The target is the bacterial regulatory protein MarR.

Target sequence: MLDEQTRYRLLKLLEANPELSQRQLAQALGISVGKVNFCLNALIERGLVKARNFRNSRNKLAYMYFLTPAGFEEKARVSLRYLKQKLQEYETLRSEIEELQNEARRMNVQTGEVLQEEAGQ

Starting minibinder sequence: SLAEKEEELKDFTKSIAFQFLDFLDILIAILKDDLDPEEDKETWEILDDYQEDVDYWRKEVGENKTLKEAVKEINEVWKLIKRFARDLSGQ

All structures and binding outcomes here are computer predictions, not measurements.

The first candidate pairs two swaps in the binder, F12N and L67F, and is a poorer predicted binder than the starting design. Phe12, in the binder's first helix, normally rests against target Leu83, while Leu67, in its third helix, meets target Leu87 and Tyr90. The variant cannot be placed reliably on the target. A small polar asparagine may give up useful hydrophobic contact, or the new phenylalanine may crowd its neighbors, but the two effects cannot be separated. The starting design is kept.

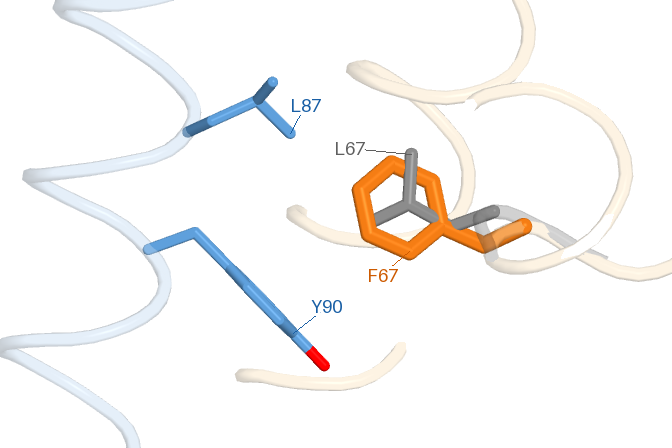
L67F is laid onto the earlier design's pose, with the old side chain in gray, the new one in orange, and target Leu87 and Tyr90 in blue. Only one of the repeated predictions is pictured each time, with dashes for its possible hydrogen bonds; only those that persist from model to model count as bonds in the text.

The next candidate combines F12Q and I30Q, both in the first helix, and is favored by the calculation. Gln12 trades the ring's contact with target Leu83 for a hydrogen bond to target Lys86, a natural partner for an amide. Ile30 lay against target Met64 and Phe66, whereas Gln30 only grazes target Phe72.

The whole binder also shifts. Its Glu6 loses a hydrogen bond to target Tyr90 but reaches Leu93 and Ile97, its Leu9 picks up target Glu89, and its Leu2 leaves target Tyr90 and Leu93. The gain could come from either swap or from the rearrangement they produce together. Both are carried forward in the best design so far.

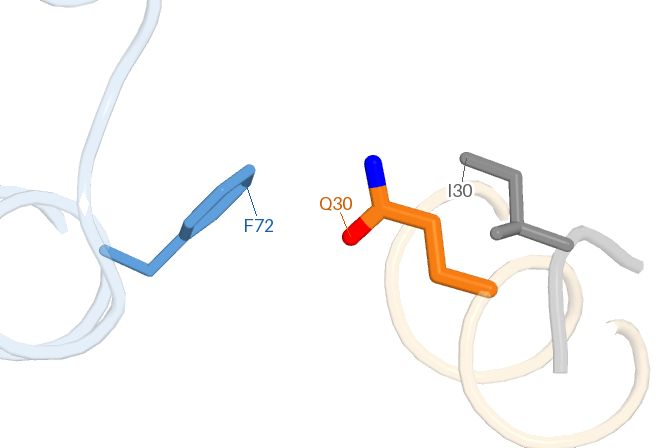
I30Q is shown near target Phe72, with the old binder laid onto the new pose.

L9R is predicted to destabilize the complex severely. In the best design so far, Leu9 extends from the first helix to lie among target Glu89, Tyr90 and Leu93. Arginine might seem a good match for the glutamate, but no dependable binding arrangement emerges. Probably a long, charged side chain cannot replace leucine's compact fit against the aromatic and aliphatic neighbors.

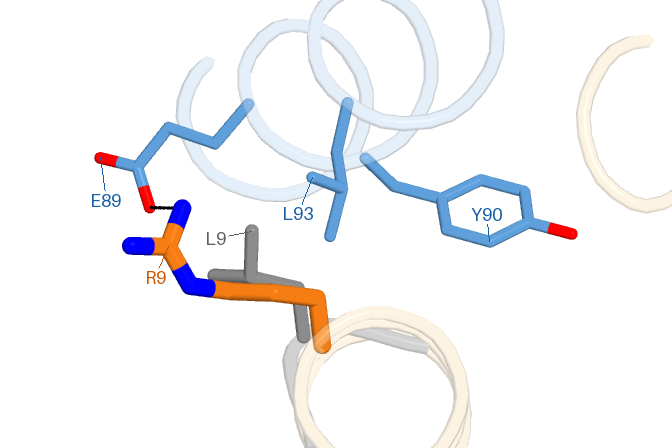
L9R is shown with target Glu89, Tyr90 and Leu93.

For E6D, the predicted effect is negative. The binder's Glu6, about one turn before Leu9, lies along target Tyr90, Leu93, Arg94 and Ile97. Aspartate keeps the charge but is one methylene shorter, and the variant's position on the target becomes uncertain. This suggests that glutamate contributes through its reach and carbon chain, which the same charge alone cannot supply.

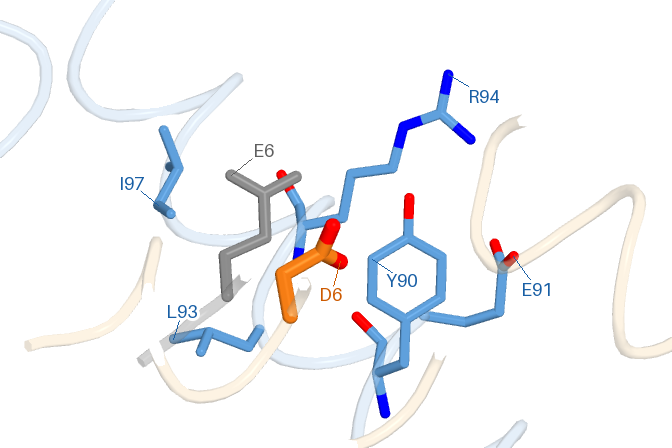
E6D is laid onto the earlier design's pose beside target Tyr90, Glu91, Leu93, Arg94 and Ile97.

E4R leaves predicted binding essentially unchanged. Neither glutamate nor arginine at this first-helix position holds a lasting contact with the target, which may be why reversing the charge matters so little. Elsewhere, a hydrogen bond between binder Gln19 and target Tyr8 disappears at no evident cost. The swap is not kept.

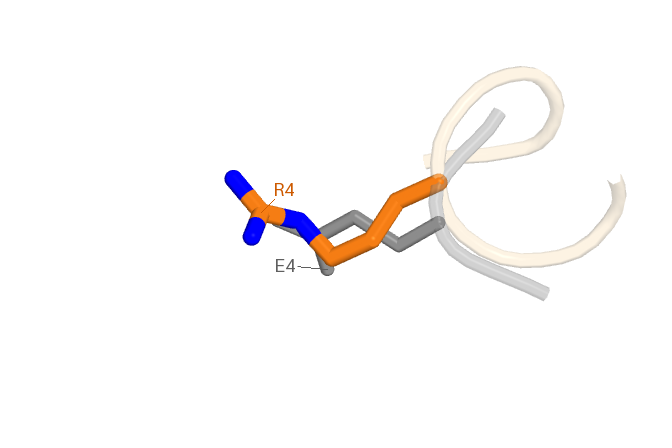
E4R is shown with no target residue close enough to be drawn.

The L9Y candidate is a much poorer predicted binder. Leucine's contacts with target Glu89, Tyr90 and Leu93 give way to a complex too uncertain to interpret. Tyrosine offers plenty of nonpolar surface, but it is larger, flat and tipped with a hydroxyl. Taken with the arginine result, this points to a site that prefers a moderately sized aliphatic side chain.

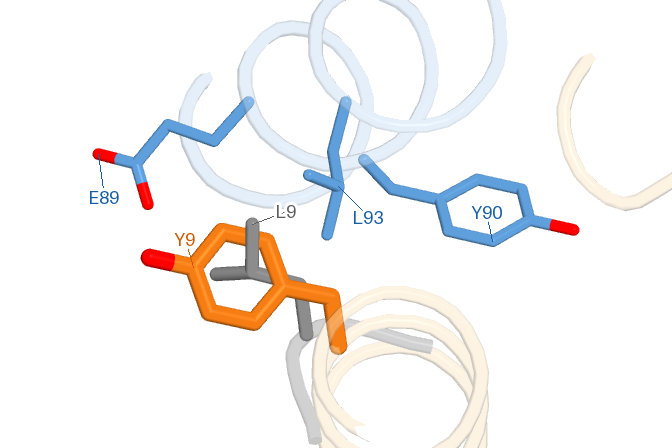
L9Y appears beside target Glu89, Tyr90 and Leu93.

F20N is disfavored by the calculation. Phe20, midway along the binder's first helix, covers Ala76, Ser79 and Leu80 on a target helix. Small residues such as alanine and serine leave room for a ring to settle close to that helix. Asparagine probably leaves this space underfilled and is costly to remove from water, though the variant gives no trustworthy structure to confirm it.

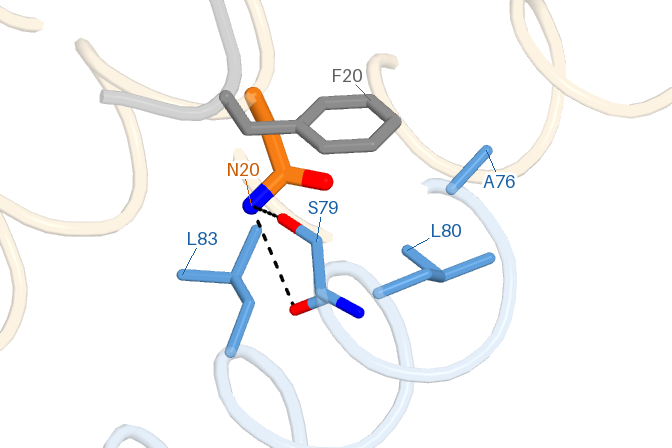
F20N is shown with target Ala76, Ser79, Leu80 and Leu83.

With S1G, the predicted effect is neutral. The residue sits in the loop at the binder's amino terminus, and neither serine nor glycine engages the target consistently. Removing a small side chain from a chain end seems to disturb little, and Ser1 stays.

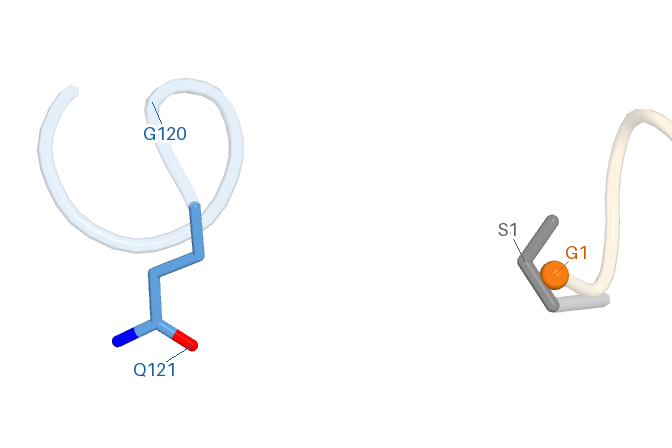
S1G is shown with target Gly120 and Gln121.

Together, F20W and F23R are strongly disfavored. The two phenylalanines occupy successive turns of the binder's first helix, with Phe20 against target Ala76, Ser79 and Leu80, and Phe23 against target Phe72, Lys75 and Ala76. The double variant has no well-defined placement. Tryptophan may be too bulky, or arginine may be repelled by target Lys75, but this candidate cannot show which swap does the damage.

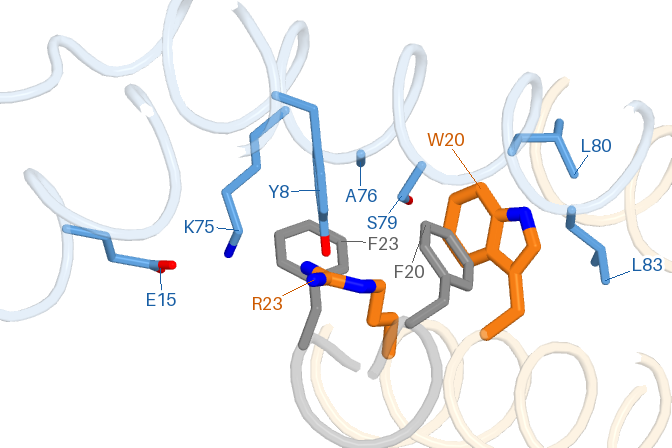
F20W and F23R are shown with target Tyr8, Glu15, Lys75, Ala76, Ser79, Leu80 and Leu83.

E6F has a large negative predicted effect. The target residues around binder Glu6, namely Tyr90, Leu93, Arg94 and Ile97, present enough nonpolar surface to make a ring look plausible, yet the phenylalanine variant finds no convincing fit. Since aspartate also fares poorly, the position appears to need glutamate's combination of length, flexibility and a polar tip.

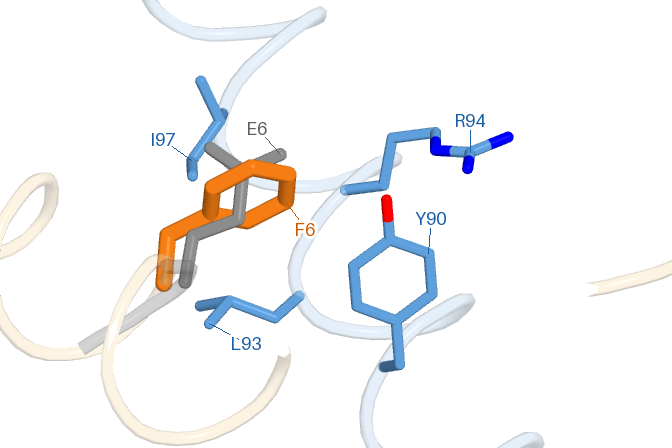
E6F appears with target Tyr90, Leu93, Arg94 and Ile97.

I26V is neither favored nor disfavored. Ile26, in the binder's first helix, only brushes target Glu15, and the shorter valine makes no persistent contact. So marginal a touch between a hydrocarbon and a charged residue is probably worth little. The best design so far retains isoleucine.

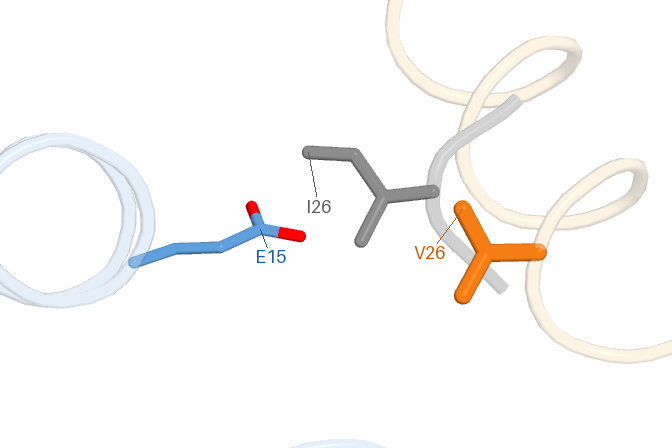
I26V is shown near target Glu15.

I16L yields a better predicted binder. Ile16, in the first helix, touches target Tyr82, Leu83 and Lys86, and leucine keeps the latter two. Nearby, binder Gln12 now rests against target Lys86, while the hydrogen bond from binder Gln19 to target Tyr8 is lost. These contacts do not obviously explain the gain. Leucine branches farther from the backbone and generally suits a helix better, so it may improve the local fit or steady the fold. The swap joins F12Q and I30Q in the best design so far.

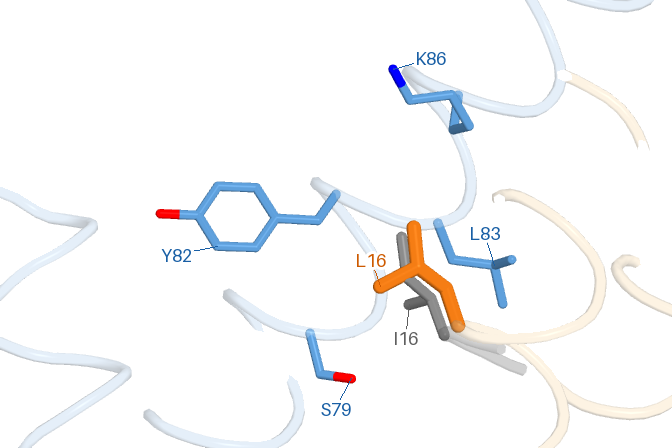
I16L is shown with target Ser79, Tyr82, Leu83 and Lys86.

W78V is predicted to destabilize the complex greatly. Trp78 reaches from the binder's third helix to target Ala76 and Leu80, and with valine there the binding geometry is unresolved. Valine is also hydrophobic, but it is probably too short to bridge the gap that the broad indole ring fills, and it is less suited to a helix.

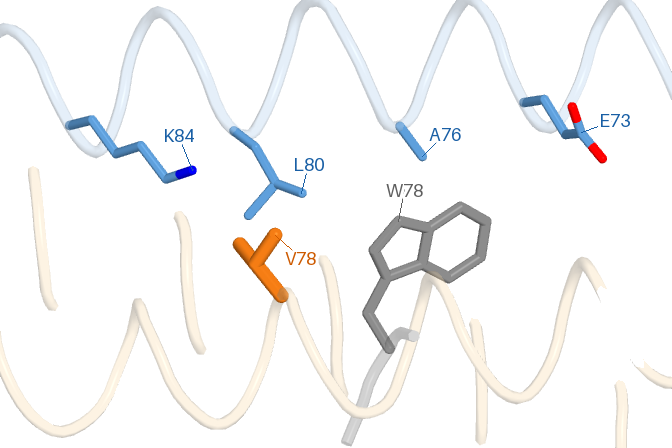
W78V is laid onto the earlier design's pose beside target Glu73, Ala76, Leu80 and Lys84.

F23Q makes no appreciable difference to predicted binding. The binder's Phe23 lies against target Phe72, Lys75 and Ala76. Glutamine stays alongside Lys75 and forms hydrogen bonds to both that lysine and target Ser79. The polar contacts plausibly make up for the lost ring in this chemically mixed patch. With no net gain, Phe23 remains.

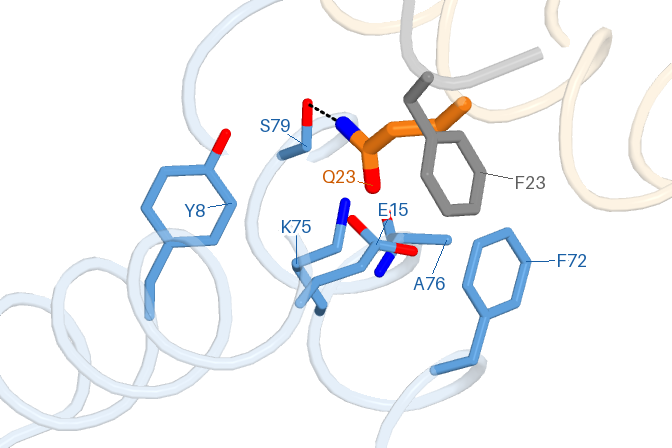
F23Q is shown with target Tyr8, Glu15, Phe72, Lys75, Ala76 and Ser79.

The A17G candidate is a far poorer predicted binder. Ala17 points its methyl group from the first helix toward target Leu83, and the glycine variant cannot be positioned with any certainty. Glycine both removes that contact and makes the backbone more flexible in mid-helix. Either could explain why losing a single carbon costs so much.

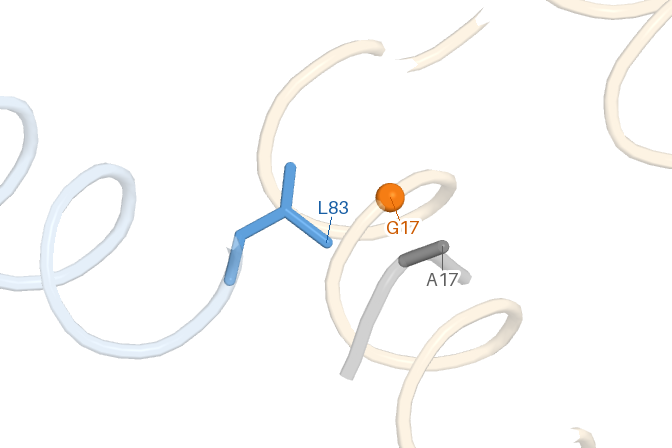
A17G is shown beside target Leu83.

Combining F23V with K82R has a strongly negative predicted effect. Val23 still touches target Phe72 and Ala76 but no longer reaches Lys75. In the third helix, Arg82 lies against target Glu73 just as lysine did. Binder Thr13 also loses a hydrogen bond to the backbone of target Lys86. These changes look modest for so large a penalty. Valine's short reach and weak helix preference may contribute, but neither swap is tested alone.

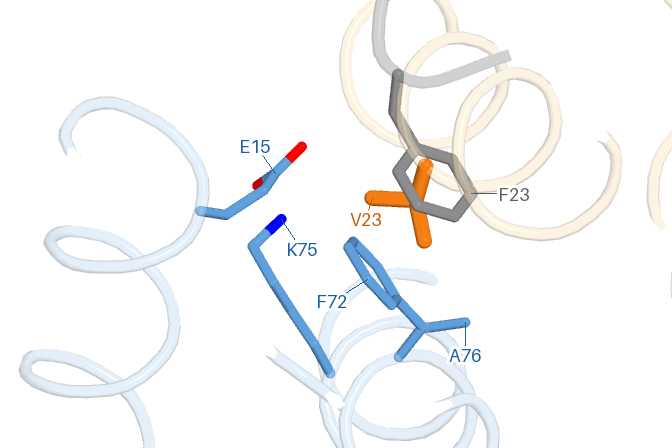
F23V is shown with target Glu15, Phe72, Lys75 and Ala76.

N64A is predicted to stabilize the complex by a wide margin. Position 64 lies in a binder loop ahead of the third helix, and neither side chain has a lasting contact with the target. The binder nevertheless moves: its Leu2 gains target Leu93 and Arg94, its Lys5 meets target Tyr90, and its Glu6 withdraws from target Leu93, Arg94 and Ile97.

The benefit is therefore probably indirect. A changed loop may adjust how the helices present themselves, letting a leucine cover a largely nonpolar patch previously held by a glutamate. The swap becomes part of the best design so far.

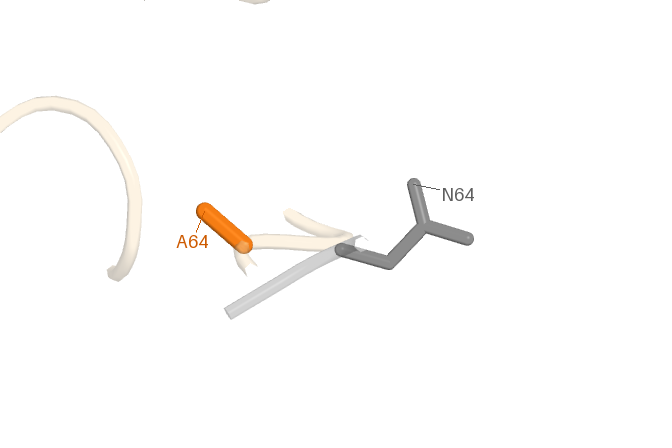
N64A is shown with the old binder laid onto the new pose and no target residue close enough to be drawn.

The candidate carrying F23H and W78Y is about as good a predicted binder as the best design so far. In the shifted arrangement, binder Phe23 meets target Glu15, Leu67 and Phe72, and histidine keeps Glu15 and Phe72. Tyr78 preserves tryptophan's contacts with target Glu73, Ala76, Arg77 and Leu80 and adds a hydrogen bond to Glu73, which binder Lys82 now touches too. Both replacements retain a flat ring, which may explain the tolerance, although a gain at one site could hide a loss at the other. Neither is adopted.

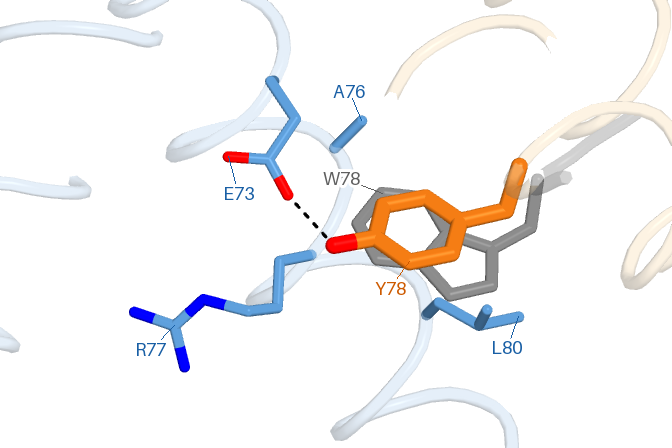
W78Y is shown with target Glu73, Ala76, Arg77 and Leu80.

The best design overall carries F12Q, I16L, I30Q and N64A. It is a far better predicted binder than the start, and its interface is modelled with confidence.

Final sequence: SLAEKEEELKDQTKSLAFQFLDFLDILIAQLKDDLDPEEDKETWEILDDYQEDVDYWRKEVGEAKTLKEAVKEINEVWKLIKRFARDLSGQ

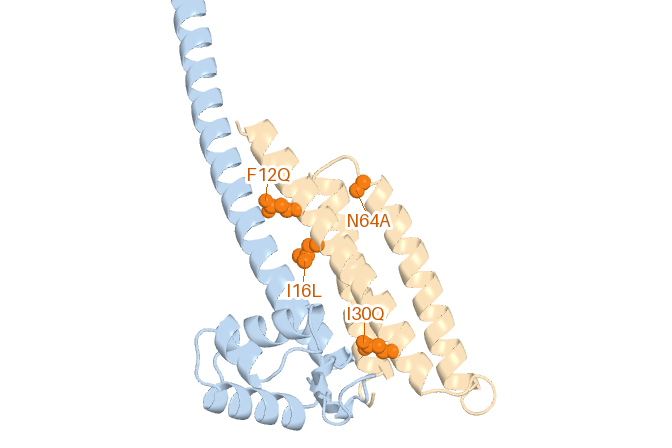
The whole final complex is shown with the target in pale blue, the binder in pale orange, and the side chains that differ from the start as orange spheres.

Against MarR, the predictions favor a binder that lays two helices along the largely hydrophobic stripe running from target Pro69 to Ile97. At one end, binder Leu2, Glu6, Leu9 and Leu67 gather around target Tyr90. Position 9 does best with a compact aliphatic side chain, and position 6 with glutamate, which hydrogen-bonds to that tyrosine in the final model. In the middle, leucine is preferred to isoleucine at 16 and alanine to glycine at 17. Aromatic rings at binder positions 20 and 78 cover the surface around target Ala76, with tyrosine tolerated at 78 when paired with His23. At the far end, binder Asp34 forms a salt bridge with target Arg52, though no swap tests its value.

The calculation also favors glutamines at binder positions 12 and 30 as a pair, and alanine at loop position 64, away from the interface. Position 23 accepts either phenylalanine or a hydrogen-bonding glutamine, while the swaps at 1, 4 and 26 matter little. The predictions argue against arginine or tyrosine at 9, aspartate or phenylalanine at 6, glycine at 17, and small replacements for the rings at 20 and 78. They also disfavor the pairs F12N with L67F, F20W with F23R, and F23V with K82R.